# Fitting an antibody Fv to an aminopeptidase N C-terminal domain

An arginine projects from a helix near the end of the target, and the starting antibody surrounds it with aromatic rings, a serine and an aspartate. The target is an aminopeptidase N C-terminal domain-containing protein from Burkholderiales, possibly just one domain of it. Every structure and binding effect described here is computed, and none is measured.

Target sequence: VHVDTFNTVYGNPNRARALVFCFCGANPAQFHAADGSGYSLWAEQVVALDALNPQVAARLARMLERWRAYVPALREPMRGALAAVAGQVGSRDVIEVVRKALG

Starting Fv: VH: EVQLQQSGAEVVRSGASVKLSCTASGFTYSSFLVHWVKQRPEKGLEWIGWIFSSGQTQYVPKFQGKATMTADTSSNTAYLQLSSLTSEDTAVYYCNALELGGRPPPDYWGQGTLVTVSA VL: DIVMTQSQKFMSTSVGDRVSITCKASQNVNYALAWYQQKPGQSPKLMIYSADFRYTGVPDRFTGSGSGTDFTLTISNMQSEDLADYFCQQTYNIPPTFGAGTKLELK

Computed backbone of the complex, before any changes:
């Protein structure tokens, strides 16, 4: 994926919303892969979108908000991804979501 | 378990370029975020930018044109190239990496690479 | 750029003391504030992120607090291995910026 293509998609709220939510919501087996690769992609998108479109970034961040409700094998990967995001983001929208999830 | 090994110290002439490397081992996931940080004793710590393993970058405006970050996921190596070197570029350069996939070890830093720019 | 000010460059302390290091941002940075520890000859280590979350492996005696513009790193029951430089860093705006540091020294 080229950076320019990625930025164009994520700079357009409608396309960025569709692409990100489609991946995270429509591919649960891949999103929750045991190797954590789905959460890695999620974290990258939240961090990248935080400066560009905080409202979309926050909606994406909420997908891991309920990490404590998942099976034990997924909880630590999900918590770790939330912690990685929490250290990298500055927008009020995303920080509120991630702090509530980790608190 | 994550270990970051940075390339060795460099002595380079003013006006030249240098390319530093940062190789990670122990990552569980395919995606990571690498920061590059400049440290001079008298000026403290300065963030240069970050690069995702996907190649997506963000630079501090002061380092636009000075620094170029790239990554090679096949070798788990991030690179920082500094161009048109001046005495102001003499510093220790650190890489810092995070796994983005949900079981982050503590924040990991490379050992630092000293770059000395001679007149 | 957001300027991060650590008003004390040096603090004298003793083992067992409670130590508070302050950091002031030139504008509101919400909770987007980290604390790093750096010992001589070593790279920085993340201690606190998002103002008050302890990073993995950081002892309980380290506590971050504050929001907005005024932040504090508190070390209760100071240990000899805690002697180091401590830097705050905001991640609210690009460029993320660091304070100049506070060095803890024995009395």
């Amino acid at each position: 994926v080229h950076v320019d293509t990625f930025n164009t998609v994520y700079g357009n709220p409608n396309r960025a919303r569709a692409l990100v939510f489609c991946f995270c919501g429509a591919n649960p087996a891949q999103f929750h892969a045991a190797d954590g690769s789905g959460y890695s992609l999620w974290a990258e998108q939240v961090v990248a979108l935080d400066a560009l479109n905080p409202q979309v970034a926050a909606r994406l961040a909420r997908m891991l908000e309920r990490w404590r409700a998942y099976v034990p094998a997924l909880r630590e990967p999900m918590r770790g991804a939330l912690a990685a995001v929490a250290g990298q983001v500055g927008s009020r929208d995303v920080i509120e979501v991630v702090r509530k999830a980790l608190g | 378990e994550v270990q970051l090994q940075q390339s060795g110290a460099e002595v380079v002439r003013s006006g030249a370029s240098v390319k530093l490397s940062c190789t990670a081992s122990g990552f569980t996931y395919s995606s990571f975020l690498v920061h590059w940080v400049k440290q001079r004793p008298e000026k403290g710590l300065e963030w240069i930018g970050w690069i995702f393993s996907s190649g997506q970058t963000q630079y501090v405006p002061k380092f636009q044109g000075k620094a170029t970050m790239t990554a090679d996921t096949s070798s788990n190596t991030a690179y920082l190239q500094l161009s048109s070197l001046t005495s102001e570029d003499t510093a220790v350069y650190y890489c810092n990496a995070l796994e983005l996939g949900g079981r982050p070890p503590p924040d990991y830093w490379g050992q630092g690479t000293l770059v000395t720019v001679s007149a | 750029d957001i300027v991060m000010t650590q008003s004390q460059k040096f603090m004298s302390t003793s083992v067992g003391d409670r130590v508070s290091i302050t950091c002031k941002a030139s504008q509101n940075v919400n909770y987007a504030l980290a604390w790093y520890q750096q010992k001589p000859g070593q790279s920085p280590k993340l201690m606190i992120y998002s103002a008050d979350f302890r990073y993995t492996g950081v002892p309980d005696r380290f506590t971050g607090s504050g929001s907005g513009t005024d932040f504090t790193l508190t070390i209760s029951n100071m240990q000899s291995e805690d002697l180091a430089d401590y830097f705050c860093q905001q991640t609210y705006n690009i460029p993320p910026t660091f304070g100049a540091g506070t060095k803890l020294e024995l009395k």

Antibody residues are marked heavy or light and numbered sequentially along each chain. Each candidate is made from the working design, the best so far, and its mutations carry forward only if it scores above that design.

## 1. Light N30D

Light N30, in CDR-L1, only grazes target R92 and I95. The aspartate is predicted to bind worse. The candidate has no reliably modelled pose, so it is unclear why an acid near an arginine does not help.

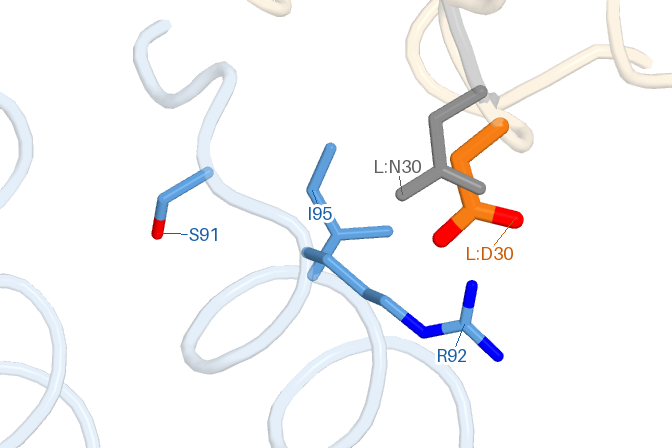
Light N30D overlaid on the earlier pose, with the old side chain gray, the new one orange and target S91, R92 and I95 blue. Each close-up shows one of several predicted models, with close polar atoms joined by dashes; the description keeps to bonds found in a majority of the models.

## 2. Heavy P105L

Heavy P105 sits in CDR-H3 and makes no lasting contact with the target. The leucine scores below the working design. Its placement is uncertain, but proline restricts the backbone and may help hold this loop in shape.

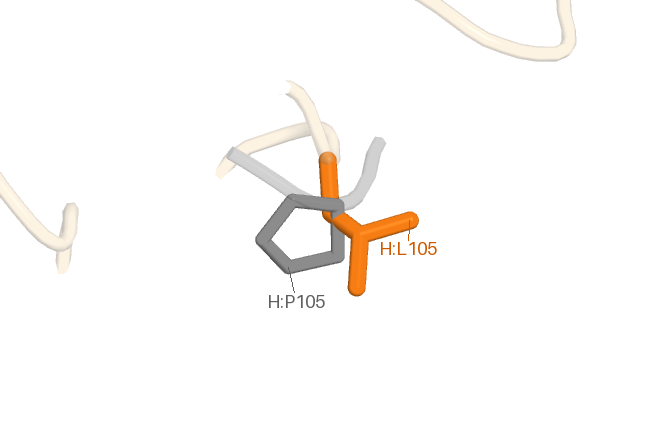
Heavy P105L, with no target residue near enough to draw.

## 3. Heavy L98W and light T91I

Heavy L98, in CDR-H3, rests against target Q88, while light T91, in CDR-L3, hydrogen-bonds to the backbone of target V89. Predicted affinity increases greatly, and this candidate becomes the working design.

Heavy W98 covers target A84, G87 and Q88 and hydrogen-bonds to the A84 backbone. Light I91 trades the threonine's hydrogen bond for packing against target Q88 and V89. Elsewhere, heavy W50 reaches target V47 and heavy F52 reaches target A48, while heavy Q56 leaves target V3 and heavy L100 leaves target S40. Alanine and glycine leave a helix face open, which probably suits a broad indole ring, though neither mutation can be credited alone.

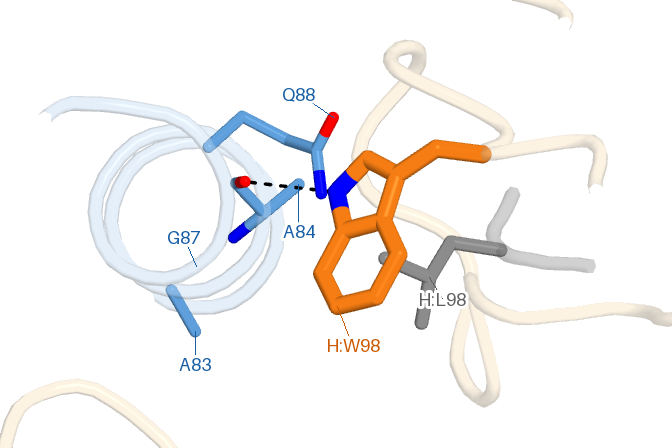
Heavy L98W with target A83, A84, G87 and Q88.

## 4. Heavy S30G and light S50R

Heavy S30, in CDR-H1, has no stable target contact. Light S50, in CDR-L2, hydrogen-bonds to target R99 through both backbone and side chain. The pair is computed to be strongly unfavorable, and no dependable pose emerges. A long, positive side chain could crowd and repel target R99, although the glycine may also contribute.

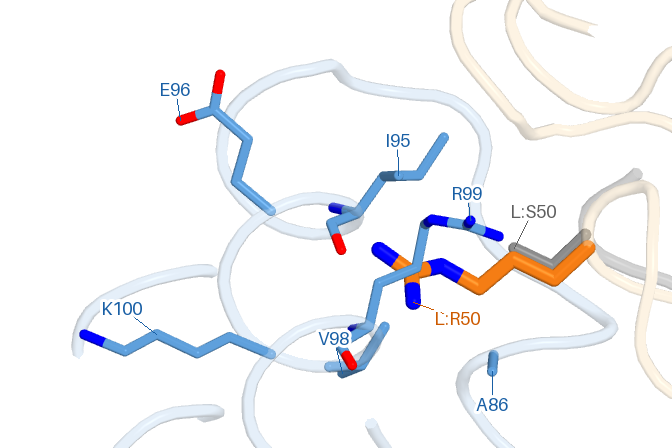
Light S50R overlaid on the earlier pose, with target residues including I95, E96, R99 and K100.

## 5. Heavy F52S and light Y31V

Heavy F52, in CDR-H2, lies across target E44, V47 and A48, and light Y31, in CDR-L1, lies against target I95 and R99. This candidate is predicted to bind worse.

Heavy S52 contacts only target E44, gaining a hydrogen bond there, and light V31 keeps only target R99. Heavy L33 picks up target V47. The new contacts apparently do not repay the nonpolar surface lost with the two rings.

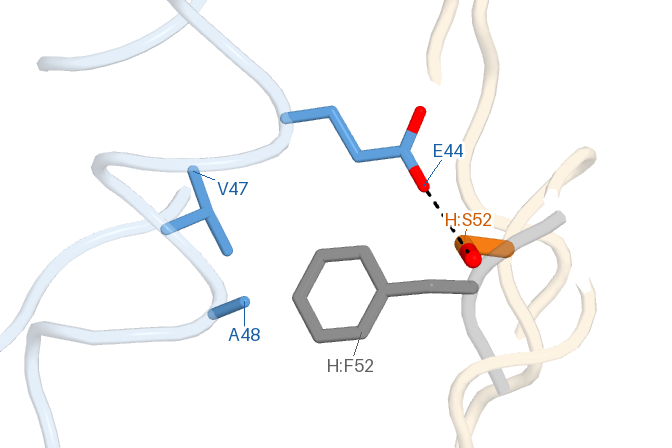
Heavy F52S with target E44, V47 and A48.

## 6. Light S50Y

The mutation replaces the serine whose hydroxyl and backbone both engage target R99. Predicted affinity decreases sharply, and the complex cannot be modelled with confidence. Tyrosine is uncharged, so its shared outcome with arginine suggests that this position has little room.

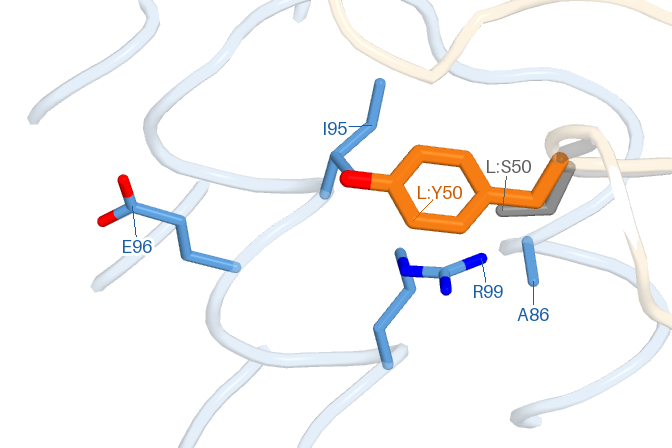
Light S50Y overlaid on the earlier pose, with target A86, I95, E96 and R99.

## 7. Heavy F52M

Here the ring over target E44, V47 and A48 is replaced on its own. Methionine scores below the working design. It touches the same residues, but heavy W50 loses target V47, while the heavy L100 backbone gains a hydrogen bond to target S40. A flat, rigid ring probably fits this patch better than a flexible or small side chain, which also agrees with the serine candidate.

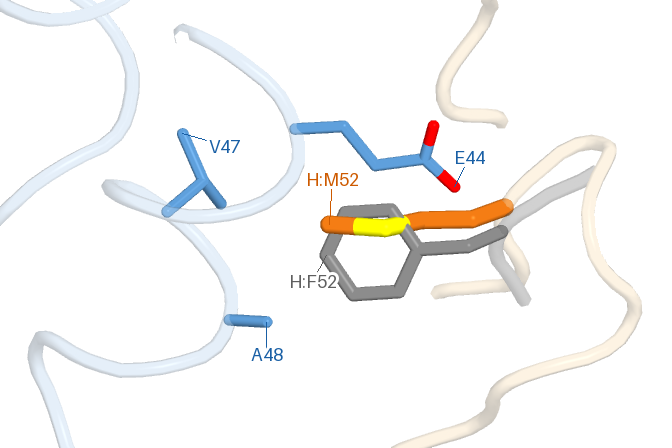
Heavy F52M with target E44, V47 and A48.

## 8. Heavy G101S

Heavy G101, in CDR-H3, hydrogen-bonds through its backbone to target S40. The mutation is computed to be unfavorable. The serine loses that bond and merely brushes target G36, Y39 and S40, and heavy W50 again loses target V47. Glycine may allow a backbone turn that serine adopts less easily.

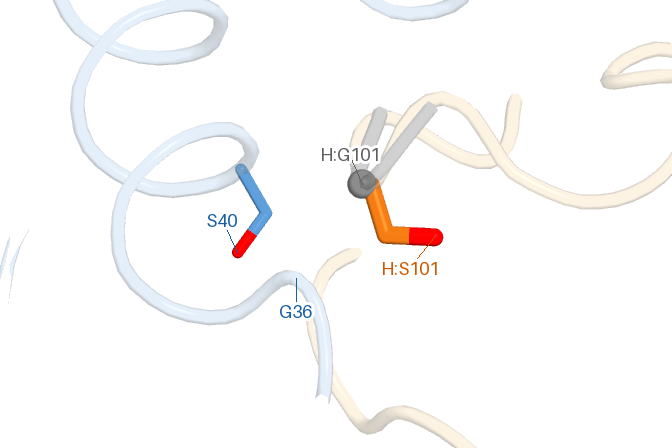
Heavy G101S with target G36 and S40.

## 9. Light S50A

Alanine removes just the hydroxyl that light S50 offers to target R99. The candidate is predicted to bind worse.

The backbone hydrogen bond survives, but the side-chain bond is gone. Heavy W50 loses target V47 and light Y31 loses target I95, while the heavy L100 backbone bonds to target S40. The penalty is milder than with tyrosine, suggesting that small size matters most here and the hydroxyl adds to it.

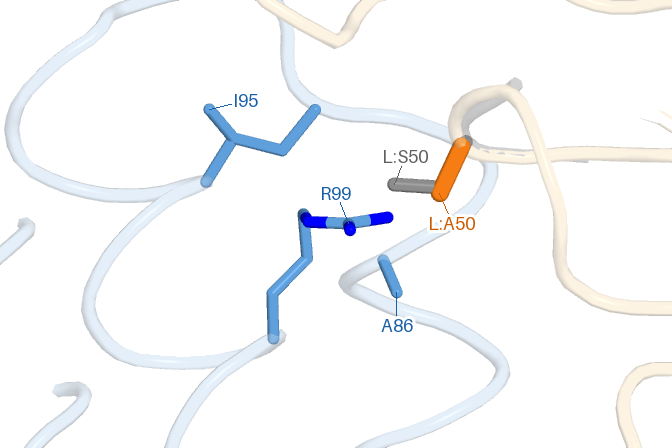
Light S50A with target A86, I95 and R99.

## 10. Light Y92R

In the working design, light Y92 of CDR-L3 makes only glancing contact with target G90. The arginine scores above it and is carried forward. Light R92 just skims target G90 and S91, so direct contacts do not explain the gain. A flexible, charged residue may simply suit the rim of the interface.

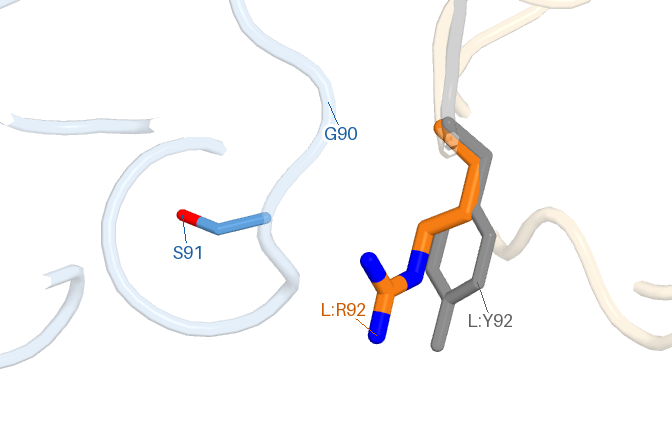
Light Y92R with target G90 and S91.

## 11. Light A32V

Light A32, in CDR-L1, sits against target G90. With valine, predicted affinity decreases steeply. Light V32 keeps that contact and reaches target I95, but light Y31 loses target I95 and heavy W50 loses target V47. The branched side chain probably wedges into a tight space and displaces its neighbor.

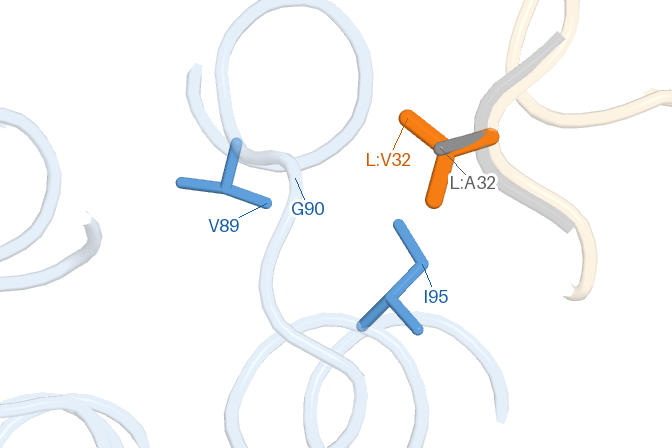
Light A32V with target V89, G90 and I95.

## 12. Heavy Q56S and light Y49D

Heavy Q56, in CDR-H2, lightly touches target Y10 and A48. Light Y49, a framework residue, covers target A86 and G87. The candidate scores far below the working design and yields no trustworthy pose. Putting a charge in place of a ring over a nonpolar patch is a plausible cause, but the two mutations are not separated.

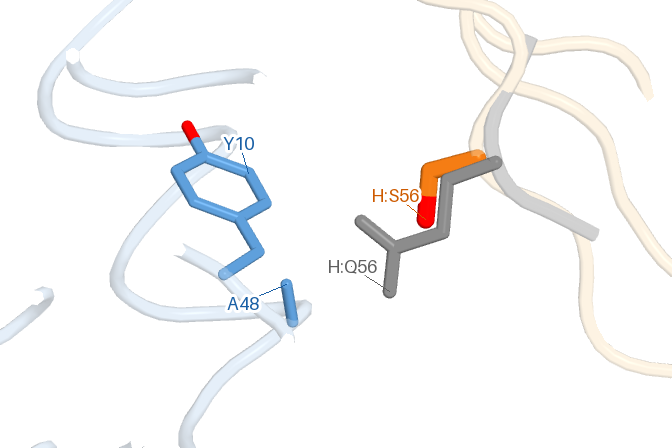
Heavy Q56S overlaid on the earlier pose, with target Y10 and A48.

## 13. Light D52Q and light F53W

In CDR-L2, light D52 forms a salt bridge with target R99, and light F53 leans on target A86, R99 and L102. Together the mutations are computed to be unfavorable.

Light Q52 offers target R99 only a neutral hydrogen bond. Light W53 keeps target R99 and L102 but loses A86, and light Y31 slips off target I95. The lost charge pairing, the altered packing or both could be responsible.

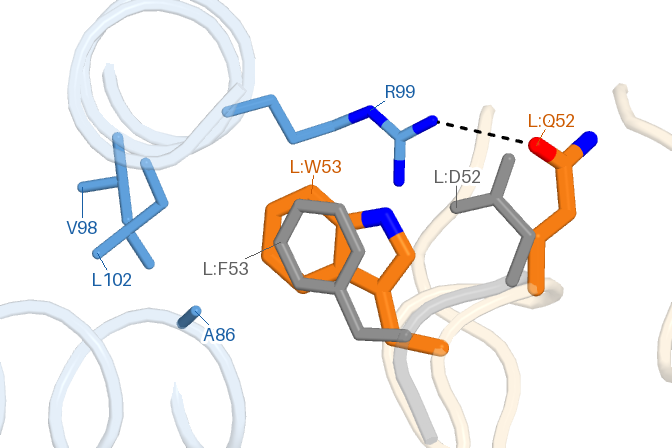
Light F53W and light D52Q with target A86, V98, R99 and L102.

## 14. Heavy P104G and light I94L

Heavy P104, in CDR-H3, scarcely meets target R79, and light I94, in CDR-L3, scarcely meets target A51. The candidate is predicted to bind better and becomes the working design.

Neither new residue holds a target contact. However, heavy S53 now hydrogen-bonds to target E44 through backbone and side chain, and heavy R103 bonds to the backbone of target D35. The benefit looks indirect, perhaps from CDR-H3 settling differently, and cannot be assigned to either mutation alone.

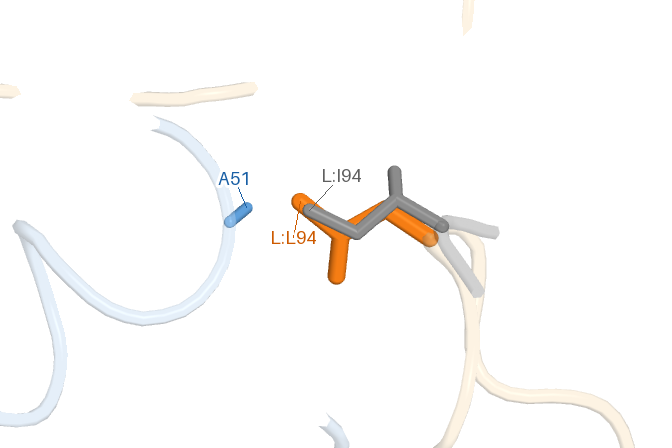
Light I94L with target A51.

## 15. Heavy G102S

Heavy G102, in CDR-H3, makes faint contact with target E76, P77, G80 and A81. The serine is predicted to bind much worse.

It grazes only target G80 and A81. The recently gained hydrogen bonds of heavy S53 and heavy R103 disappear, although the heavy L100 backbone gains one to target S40. Even a small side chain here seems to shift the loop, with effects reaching CDR-H2.

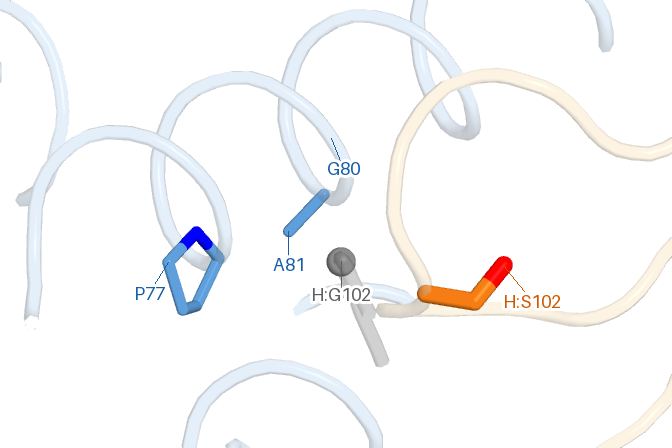
Heavy G102S with target P77, G80 and A81.

## The resulting design

The best design is candidate 14, which carries heavy L98W and P104G with light T91I, Y92R and I94L. It is predicted to bind far better than the start, and its interface is modelled with confidence.

Final Fv: VH: EVQLQQSGAEVVRSGASVKLSCTASGFTYSSFLVHWVKQRPEKGLEWIGWIFSSGQTQYVPKFQGKATMTADTSSNTAYLQLSSLTSEDTAVYYCNAWELGGRGPPDYWGQGTLVTVSA VL: DIVMTQSQKFMSTSVGDRVSITCKASQNVNYALAWYQQKPGQSPKLMIYSADFRYTGVPDRFTGSGSGTDFTLTISNMQSEDLADYFCQQIRNLPPTFGAGTKLELK

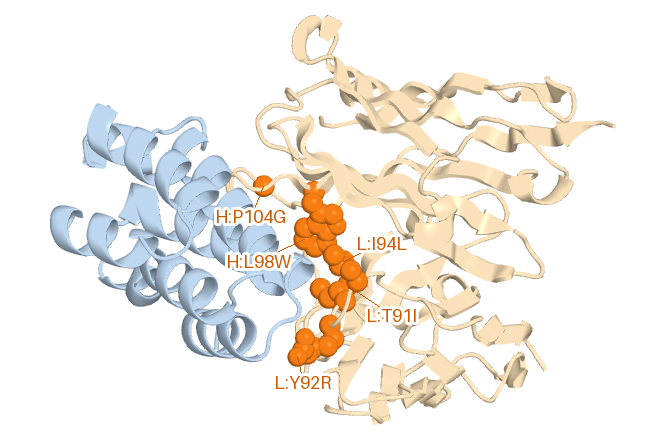
The whole final complex, with the target pale blue, the antibody pale orange and side chains that differ from the start as orange spheres.

## What this target wants from a binder

The predictions favor broad nonpolar packing around target A84 to V89. Tryptophan at heavy 98 and isoleucine at light 91 together give the largest predicted gain, alongside a hydrogen bond from heavy H35 to target Q88 and the ring of light Y49 over target A86 and G87.

At target R99, they favor a small hydroxyl side chain at light 50, an acid at light 52 and aromatic rings at light 31 and 53, though only light 50 is varied alone. On the helix bearing target E44, V47 and A48, they favor phenylalanine at heavy 52, supported by packing from heavy W50 and hydrogen bonds from heavy S53. At the rim, arginine at light 92 is preferred, as is the pairing of heavy G104 with light L94.

The predictions argue against bulk at light 32 or 50, against exchanging interface rings for small or charged residues, and against an acid at light 30. They also favor keeping heavy G101, G102 and P105, which probably shape CDR-H3 even where they hardly touch the target.